User: The target is the ubiquitin-like domain of the protein DDI1 homolog 2 from Xenopus tropicalis, a small domain built around a beta-sheet. Target sequence: MLITVYCVRRDLSEVTFSLEVDGDFELENFRALCELESGIPASETLIVYAERPLTNNQRSLASYGLKDGDVVILRQRETPE
The binder is an antibody Fv, numbered sequentially along each chain. Starting heavy-chain and light-chain sequences: VH: QVQLVQSGAEVKKPGSSVKVSCKASGGTFISIVTSWVRQAPGQGLEWMGWIYLVYGKTNYAQKFQGRVIITADESSNTAYMELNSLKSEDTAVYYCAKSLLIQIKVGGRKQWEPTEIWGQGTMVTVSS VL: DIVLTQTPLSLPVSLGDQASISCRSSQSLLDSDGKNRLHWYLQKPGQSPKLLIYKASNRESGVPDRFSGSGSGTDFTLKISRVEAEDLGVYFCSQRSSGPPGTFGAGTKLELK

Predicted complex (target, then binder):
């Protein structure tokens, strides 16, 4: 599946990229690809699909309902205190 | 094709308020940010603030802090800018600009592309 | 606040001339991804501003290839290789990199001699 990733950094800068991934790809692996493309550490990312955060790193992208031509929003978390 | 249409021109008295609307329609899109920019007659562009829908955040230029309220209604794809305590110096054309993700096809596959679109402007005249 | 300084403020040209407009930022606009958060707009008479160049050097869809943007960090240039009548108007550089307020340059009026 081809997924568009719209990435917003903590300083509100933006980057957009596309990833070709298998639907069986686990969320953890998807976060790693997003880190390579965005430069945001995977531990600091929040991935939003259809206005819902994706939180279980062991679930596949297909199990969240992602399909070819979808978009996710990759958001950098606020600095922890 | 996505378009932004703003509400019509307004004539206001000093001390009153104005609320300008900005509606996005046409095509398949996701609204990301709506910014408001004004231009006094014969002057340059002045950023007023934005609403960042992904974060649910607003941010206002310090000059307008306390006088401007920017809101959005996602169900109608409409953003609003309200400016209170109007002065003659607020006479300007008020523009909305949206950052959007639009759906495109590349090689027969659906993808999304960021784009920026501006409304036609709304003239607000403040006079006694 | 980030201040953008445009030069010149007025640029008289003949059709077919090459034109060059400078934008200098008070702070670096170079972002951690290696791209600059500097944009160029054209406002034609009686119209709203229209994005021409984003992130210093990328042409927006539908913008002719006679427009090119260059520069990095604090110094940026917009060039028009051969000015046409439809290119006349006011050019603004802009940034919204971090923190309020966003900033526009004062504008450069491209006009006929």
What does the target's site look like?

Reply: It is one face of the sheet plus neighbouring loops. Target Leu2, Tyr6, Val8, Leu12, Val71 and Ile73 offer greasy surface. Around them lie acidic residues (Glu14, Glu20, Asp68, Asp70, Glu78) and basic ones (Arg9, Arg10, Arg75). The starting heavy chain covers most of this with its three CDR loops, while the light chain reaches target Arg9, Asp11 and Ser13. Every structure and effect discussed here comes from computation; no experiment has tested any of it.

User: Take heavy-chain I102V with K110R, both in CDR-H3. Ile102 has no steady target contact, and Lys110 only grazes target Leu2 and Gly69. What happens?

Reply: The pair is predicted to boost binding, so both substitutions are carried forward. Arg110 now hydrogen-bonds to the backbone of target Asp68 and Gly69 and forms a salt bridge with Asp70. Arginine's larger charged group probably suits this acidic loop, though the two substitutions aren't separated, and Val102 still touches nothing steadily.

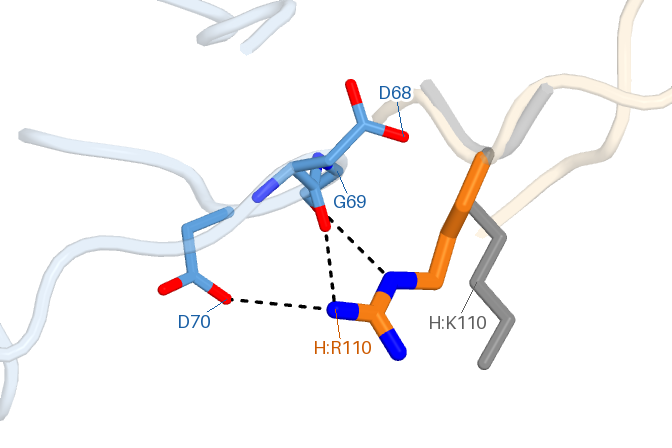
Close-up of heavy-chain K110R, with the old side chain gray, the new one orange, and target Asp68, Gly69 and Asp70 blue. Dashes in these pictures mark polar contacts in a single prediction; the text follows the consensus of the predictions, so the two can differ.

User: Next, heavy-chain Q111Y, also in CDR-H3. Gln111 packs against target Leu2 and hydrogen-bonds to Ser18. Does an aromatic ring do as well?

Reply: It is predicted to be harmless, with no real gain, so the running best keeps Gln111. Tyr111 still packs on target Leu2 but loses the Ser18 hydrogen bond. The ring's extra surface may roughly offset that lost polar contact.

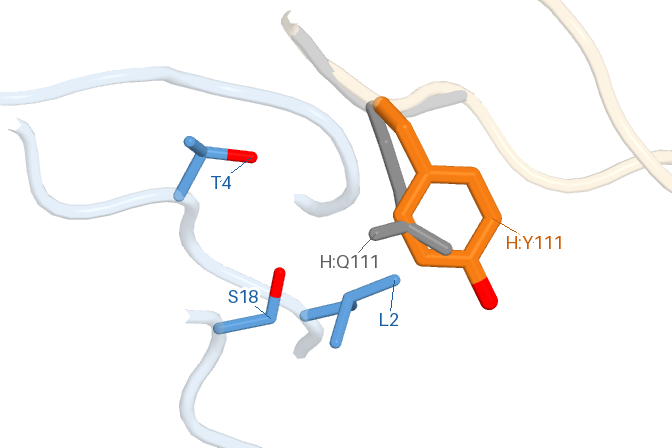
Close-up of heavy-chain Q111Y with target Leu2, Thr4 and Ser18.

User: What about heavy-chain Y52W plus Y55T in CDR-H2? Tyr52 packs on target Val8 and Leu12. Tyr55 packs on Val8, Leu12 and Arg75 and hydrogen-bonds to the backbone of Arg9.

Reply: Predicted binding is much weaker, and the running best stands. Neither new residue settles into a reliable modelled position. Threonine is too small to replace tyrosine's broad contact, which may be part of the cost, but the pair can't be split.

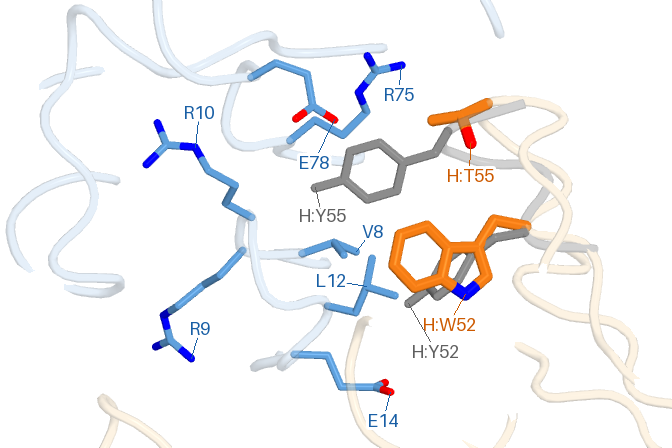
Close-up of heavy-chain Y52W and Y55T, the variant laid onto the earlier design's pose, with target Val8, Arg9, Arg10, Leu12, Glu14, Arg75 and Glu78.

User: Now heavy-chain V54T with K57P, in the same loop. Val54 packs on target Ile73 and Arg75 and makes a backbone hydrogen bond to Arg75; Lys57 has a salt bridge with Glu78.

Reply: This variant is predicted to be harmful, so neither substitution is kept. Thr54 and Pro57 make no steady target contact, and neighbouring Tyr55 loses its packing too. Uncharged proline cannot answer target Glu78, a likely contributor, though the share of each substitution is unknown.

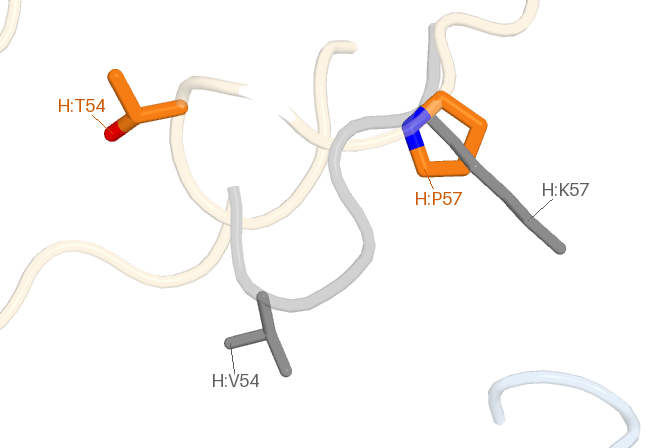
Close-up of heavy-chain V54T and K57P, the old binder laid onto the new pose, with no target residue close enough to be drawn.

User: Consider heavy-chain R110N and W112Q in CDR-H3. Arg110 holds the Asp68 to Asp70 loop of the target. Trp112 packs on target Thr4 and Val71, with hydrogen bonds to Thr4 and to the backbone of Gly69.

Reply: The modelled interaction gets much weaker, and both arginine and tryptophan stay. Asn110 only brushes target Gly69. Gln112 keeps its packing and the Gly69 hydrogen bond, but not the one to Thr4. Losing the positive charge beside target Asp70 probably hurts; how much the tryptophan matters remains open.

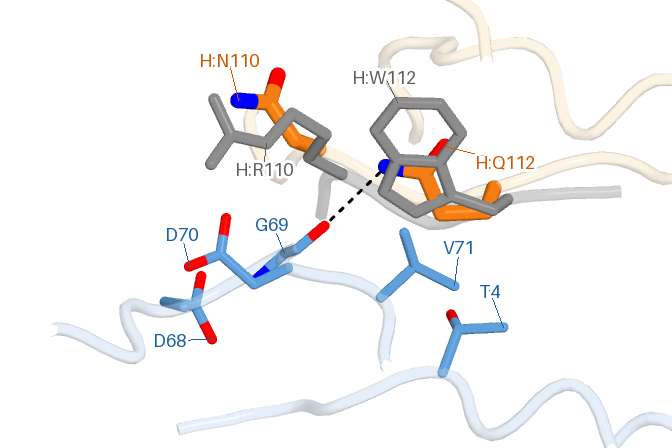
Close-up of heavy-chain R110N and W112Q with target Thr4, Asp68, Gly69, Asp70 and Val71.

User: Heavy-chain L101F is a single substitution in CDR-H3, where Leu101 packs on target Tyr6. Would a ring against a ring help?

Reply: No: it is predicted to diminish binding greatly, and Leu101 stays. Phe101 has no dependable modelled position, so its contacts can't be read. The bulkier ring may simply not fit the space leucine fills.

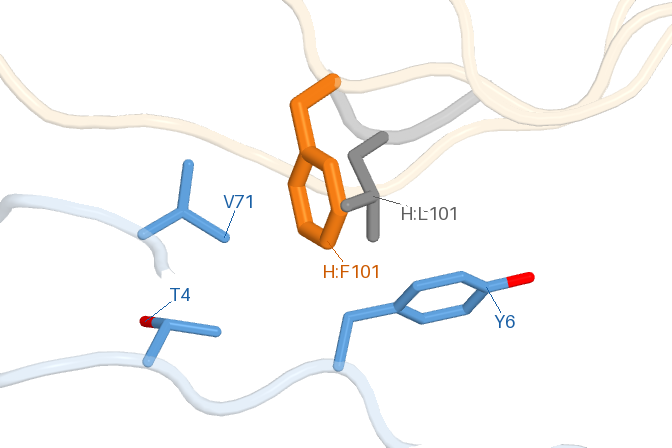
Close-up of heavy-chain L101F with target Thr4, Tyr6 and Val71.

User: On the light chain, how does S97K in CDR-L3 fare? Ser97 merely grazes target Leu12.

Reply: Predicted binding is about unchanged, so the running best keeps Ser97. Lys97 makes only marginal contact with target Asp11. Several contacts shift elsewhere, including a lost hydrogen bond from light-chain Lys55 to the backbone of target Glu14. The position seems too peripheral to matter much.

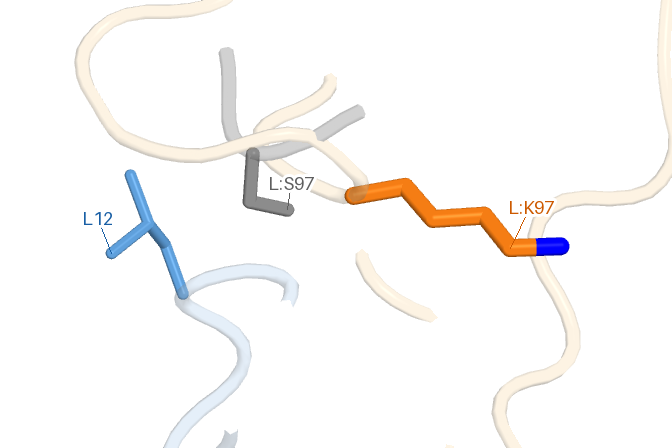
Close-up of light-chain S97K with target Leu12.

User: Then heavy-chain L101F together with light-chain S97A? The old residues are the same: Leu101 on target Tyr6, Ser97 beside Leu12.

Reply: The modelled interaction again gets far weaker, and nothing is carried forward. Neither new side chain is placed reliably. L101F alone was already predicted to be this damaging, so it may account for the loss, while the effect of S97A stays hidden.

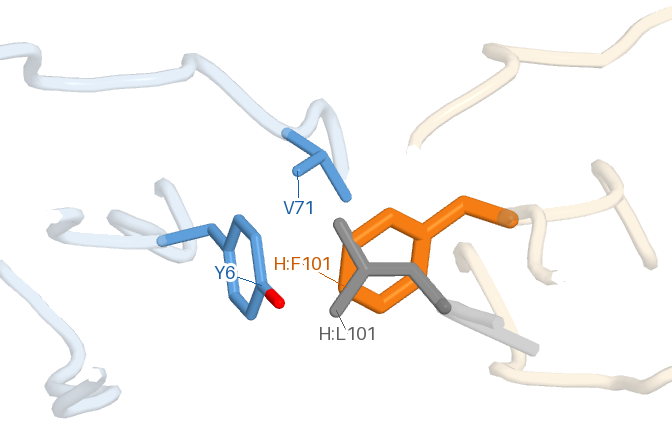
Close-up of heavy-chain L101F, from the variant with light-chain S97A, with target Tyr6 and Val71.

User: Try heavy-chain Y52V alone. Tyr52, in CDR-H2, packs on target Val8 and Leu12.

Reply: This one is predicted to be very harmful, so Tyr52 remains. Val52 still packs on target Leu12 but not on Val8. Heavy-chain Lys57 also loses its salt bridge with target Glu78, and Arg109 its packing on Leu2. Those knock-on losses, especially the charge pair, may matter more than the smaller side chain itself.

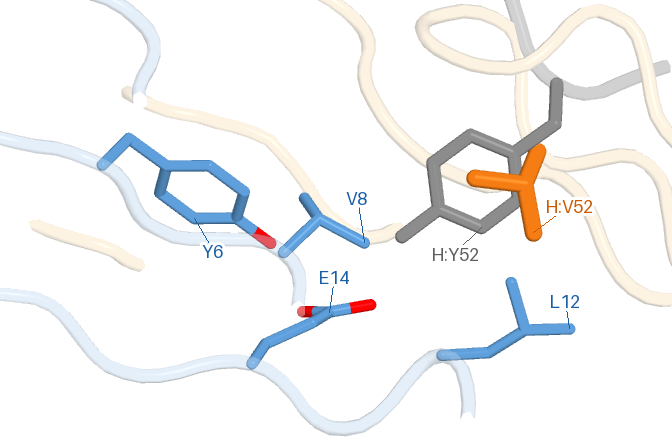
Close-up of heavy-chain Y52V with target Tyr6, Val8, Leu12 and Glu14.

User: Heavy-chain S99K puts a charge into CDR-H3, where Ser99 has no steady target contact. What does it do?

Reply: Predicted binding is stronger, and Lys99 joins the running best. It packs on target Glu14 and forms a salt bridge with it. Opposite charges meeting where serine made no contact is the likely reason, and here a single substitution isolates the effect.

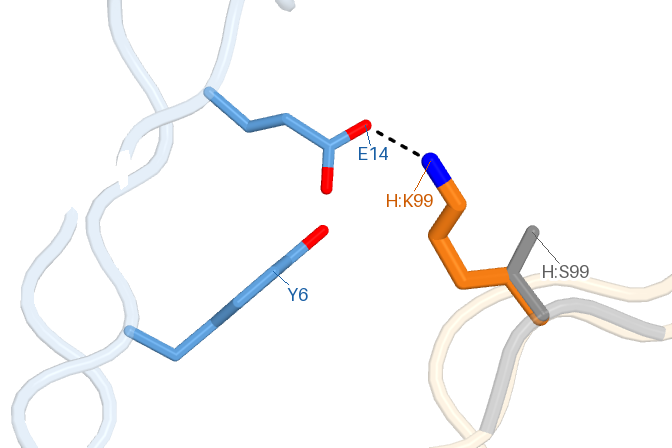
Close-up of heavy-chain S99K with target Tyr6 and Glu14.

User: Can lysine stand in for both CDR-H3 arginines, as heavy-chain R109K and R110K? Arg109 packs on target Leu2 and pairs with Glu20 and Asp68; Arg110 pairs with Asp70 and hydrogen-bonds to the backbone of Asp68 and Gly69.

Reply: The double substitution is predicted to weaken binding, so both arginines stay. Lys109 keeps only the Leu2 packing, and Lys110 just skims target Leu2 and Gly69. Charge alone seems insufficient; arginine's larger group probably reaches these acids better.

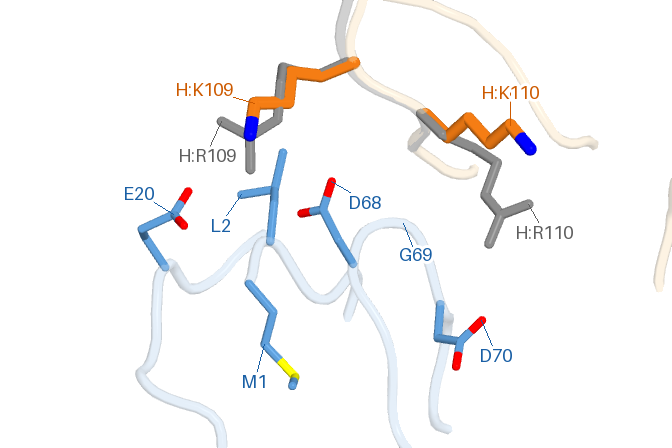
Close-up of heavy-chain R109K and R110K with target Met1, Leu2, Glu20, Asp68, Gly69 and Asp70.

User: What if heavy-chain R110K comes with P114L instead? Pro114, late in CDR-H3, packs on target Thr16.

Reply: That variant is predicted to be harmful as well, and is dropped. Lys110 again loses the polar contacts, while Leu114 moves its packing to target Tyr6. The light chain also loses its salt bridges with target Arg9 and Asp11. Weaker pairing at position 110 may contribute, but leucine's part can't be told from this.

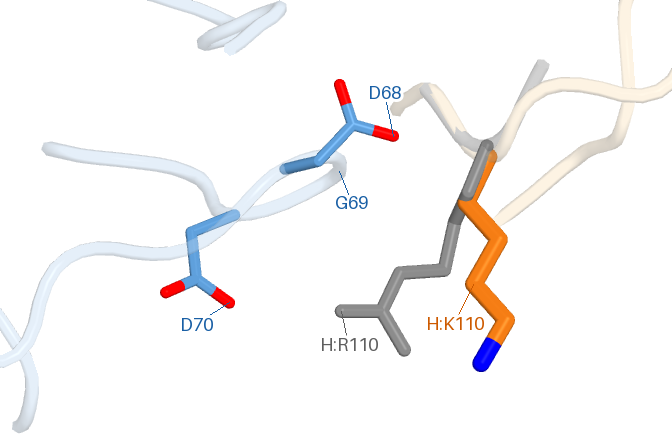
Close-up of heavy-chain R110K, from the variant with P114L, with target Asp68, Gly69 and Asp70.

User: Now heavy-chain K57H with light-chain S98Y. Lys57 has its salt bridge with target Glu78; Ser98, in CDR-L3, packs on Asp11 and hydrogen-bonds to its backbone.

Reply: Predicted binding is much weaker, so both old residues stay. Neither new side chain has a trustworthy modelled position. Histidine is often uncharged and so a poorer partner for target Glu78, and tyrosine is far bulkier than serine; either could be to blame.

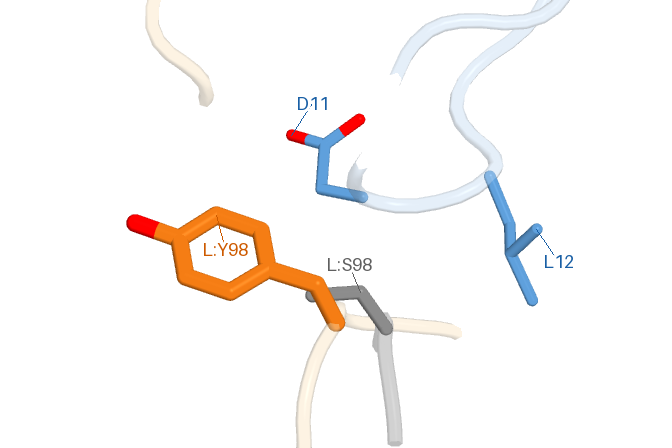
Close-up of light-chain S98Y, from the variant with heavy-chain K57H, with target Asp11 and Leu12.

User: Heavy-chain Y55R with light-chain D31Y next. Tyr55 packs on target Val8, Leu12 and Arg75 and hydrogen-bonds to the backbone of Val8 and Arg9. Asp31, in CDR-L1, hardly meets Asp11 and Ser13.

Reply: The pair is predicted to diminish binding, and neither substitution is adopted. Arg55 gains a salt bridge with target Glu78 but sits near the like-charged Arg75 and no longer packs on Val8. That repulsion may cancel the gain. Tyr31 finds no steady contact, and its share is unclear.

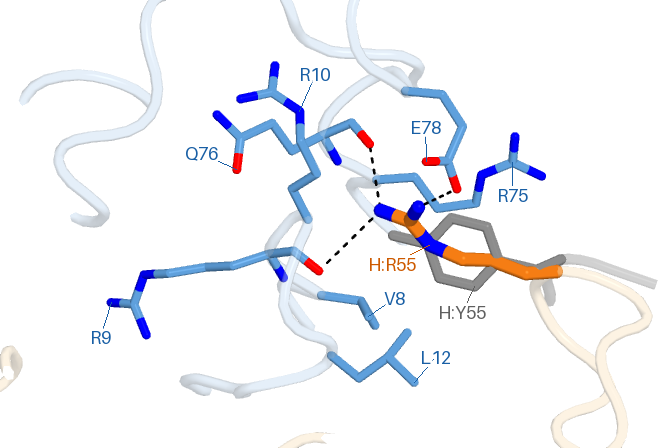
Close-up of heavy-chain Y55R, from the variant with light-chain D31Y, with target Val8, Arg9, Arg10, Leu12, Arg75, Gln76 and Glu78.

User: Back to position 52: heavy-chain Y52N with light-chain P101I. Tyr52 packs on target Val8 and Leu12, and Pro101, in CDR-L3, has no steady target contact.

Reply: Together they are predicted to be helpful, and both are carried forward. Asn52 only skirts target Leu12, and Ile101 touches nothing steadily. Meanwhile heavy-chain Val54 now packs on target Val8, and Tyr55 reaches Arg9 and the backbone of Arg10. Smaller Asn52 may let these neighbours settle closer, but the pair isn't separated.

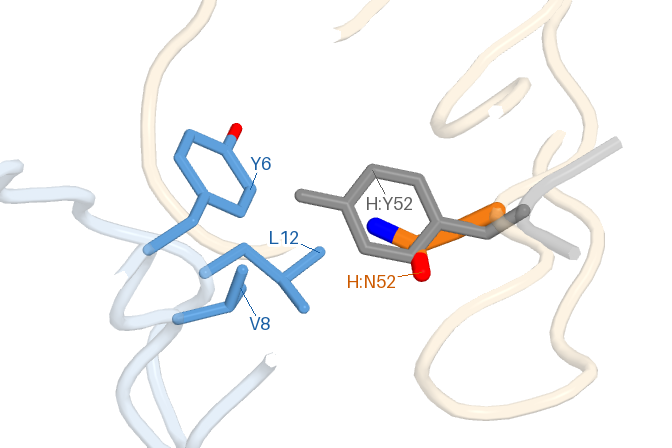
Close-up of heavy-chain Y52N, from the variant with light-chain P101I, with target Tyr6, Val8 and Leu12.

User: And heavy-chain I32V with K105I? Ile32, in CDR-H1, packs on target Tyr6; Lys105, in CDR-H3, has no steady target contact.

Reply: The modelled interaction gets stronger, so both join the running best. Val32 still packs on target Tyr6, and Ile105 makes no steady contact. Tyr55 adds packing on Arg10, yet the light-chain salt bridges with target Arg9 and Asp11 disappear. The contacts don't clearly explain the gain.

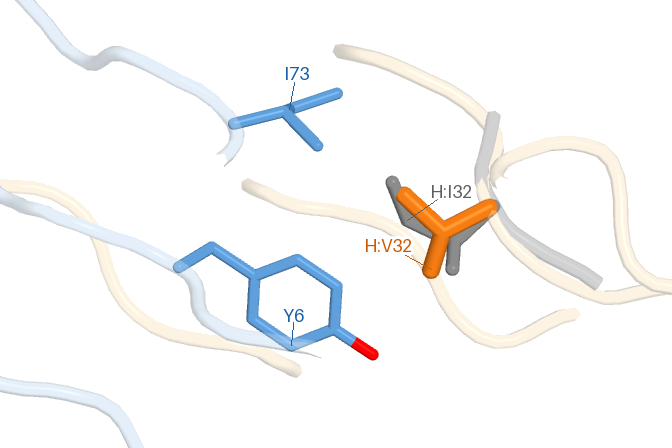
Close-up of heavy-chain I32V, from the variant with K105I, with target Tyr6 and Ile73.

User: How does heavy-chain P114L do by itself? Pro114 now packs on target Tyr6 and Thr16.

Reply: It is predicted to be harmful, and Pro114 stays. Leu114 keeps target Tyr6 but loses Thr16, and Val54 loses its backbone hydrogen bond to Arg75. Leucine's greater bulk brings no extra contact; its different shape probably suits this spot less well.

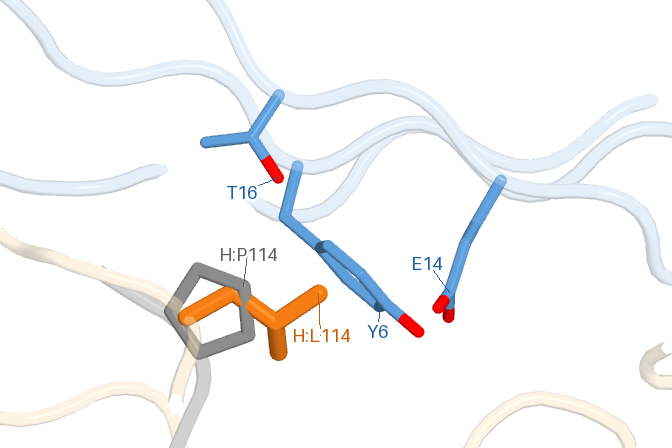
Close-up of heavy-chain P114L with target Tyr6, Glu14 and Thr16.

User: Which design comes out on top, and what does this target want from a binder?

Reply: The best is the running best holding heavy-chain I32V, Y52N, S99K, I102V, K105I and K110R with light-chain P101I. Its predicted binding is far stronger than the starting design's. Final heavy-chain and light-chain sequences: VH: QVQLVQSGAEVKKPGSSVKVSCKASGGTFISVVTSWVRQAPGQGLEWMGWINLVYGKTNYAQKFQGRVIITADESSNTAYMELNSLKSEDTAVYYCAKKLLVQIIVGGRRQWEPTEIWGQGTMVTVSS VL: DIVLTQTPLSLPVSLGDQASISCRSSQSLLDSDGKNRLHWYLQKPGQSPKLLIYKASNRESGVPDRFSGSGSGTDFTLKISRVEAEDLGVYFCSQRSSGPIGTFGAGTKLELK

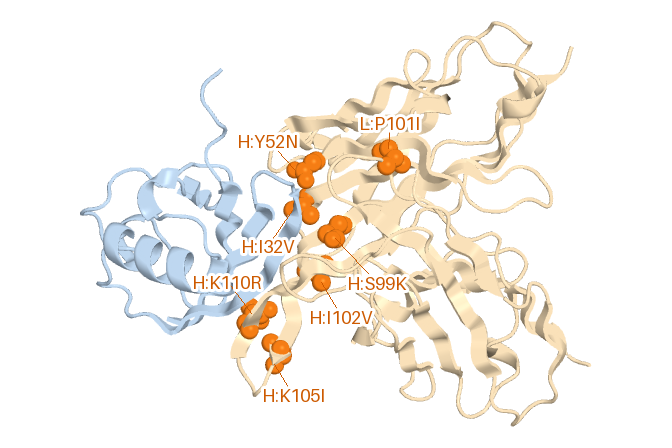
The whole final complex, target pale blue and binder pale orange, with the side chains that differ from the start as orange spheres.

The predictions favor a heavy chain that fills the greasy centre and answers the acids around it. Against target Tyr6 they favor compact aliphatic side chains: leucine at 101, where phenylalanine fails repeatedly, and isoleucine or valine at 32. Proline suits 114 better than leucine. In CDR-H2, Tyr55 works through both its ring and its hydrogen bonds, and Val54 supports it; their replacements did worse, though always in pairs. Position 52 is subtler: valine alone is predicted to be very harmful, while asparagine is acceptable within a helpful pair.

Charge should be placed precisely. Lysine at 99 for target Glu14 is the clearest gain. Lysine at 57 for Glu78, and arginine at 109 and 110 for the acidic residues near Gly69, are favored too, though less certainly, because their replacements were always combined with others. A positive charge close to target Arg75 is best avoided. Trp112 looks worth keeping, with the same doubt, while glutamine and tyrosine serve about equally at 111. The light chain appears secondary: the best design does without its salt bridges.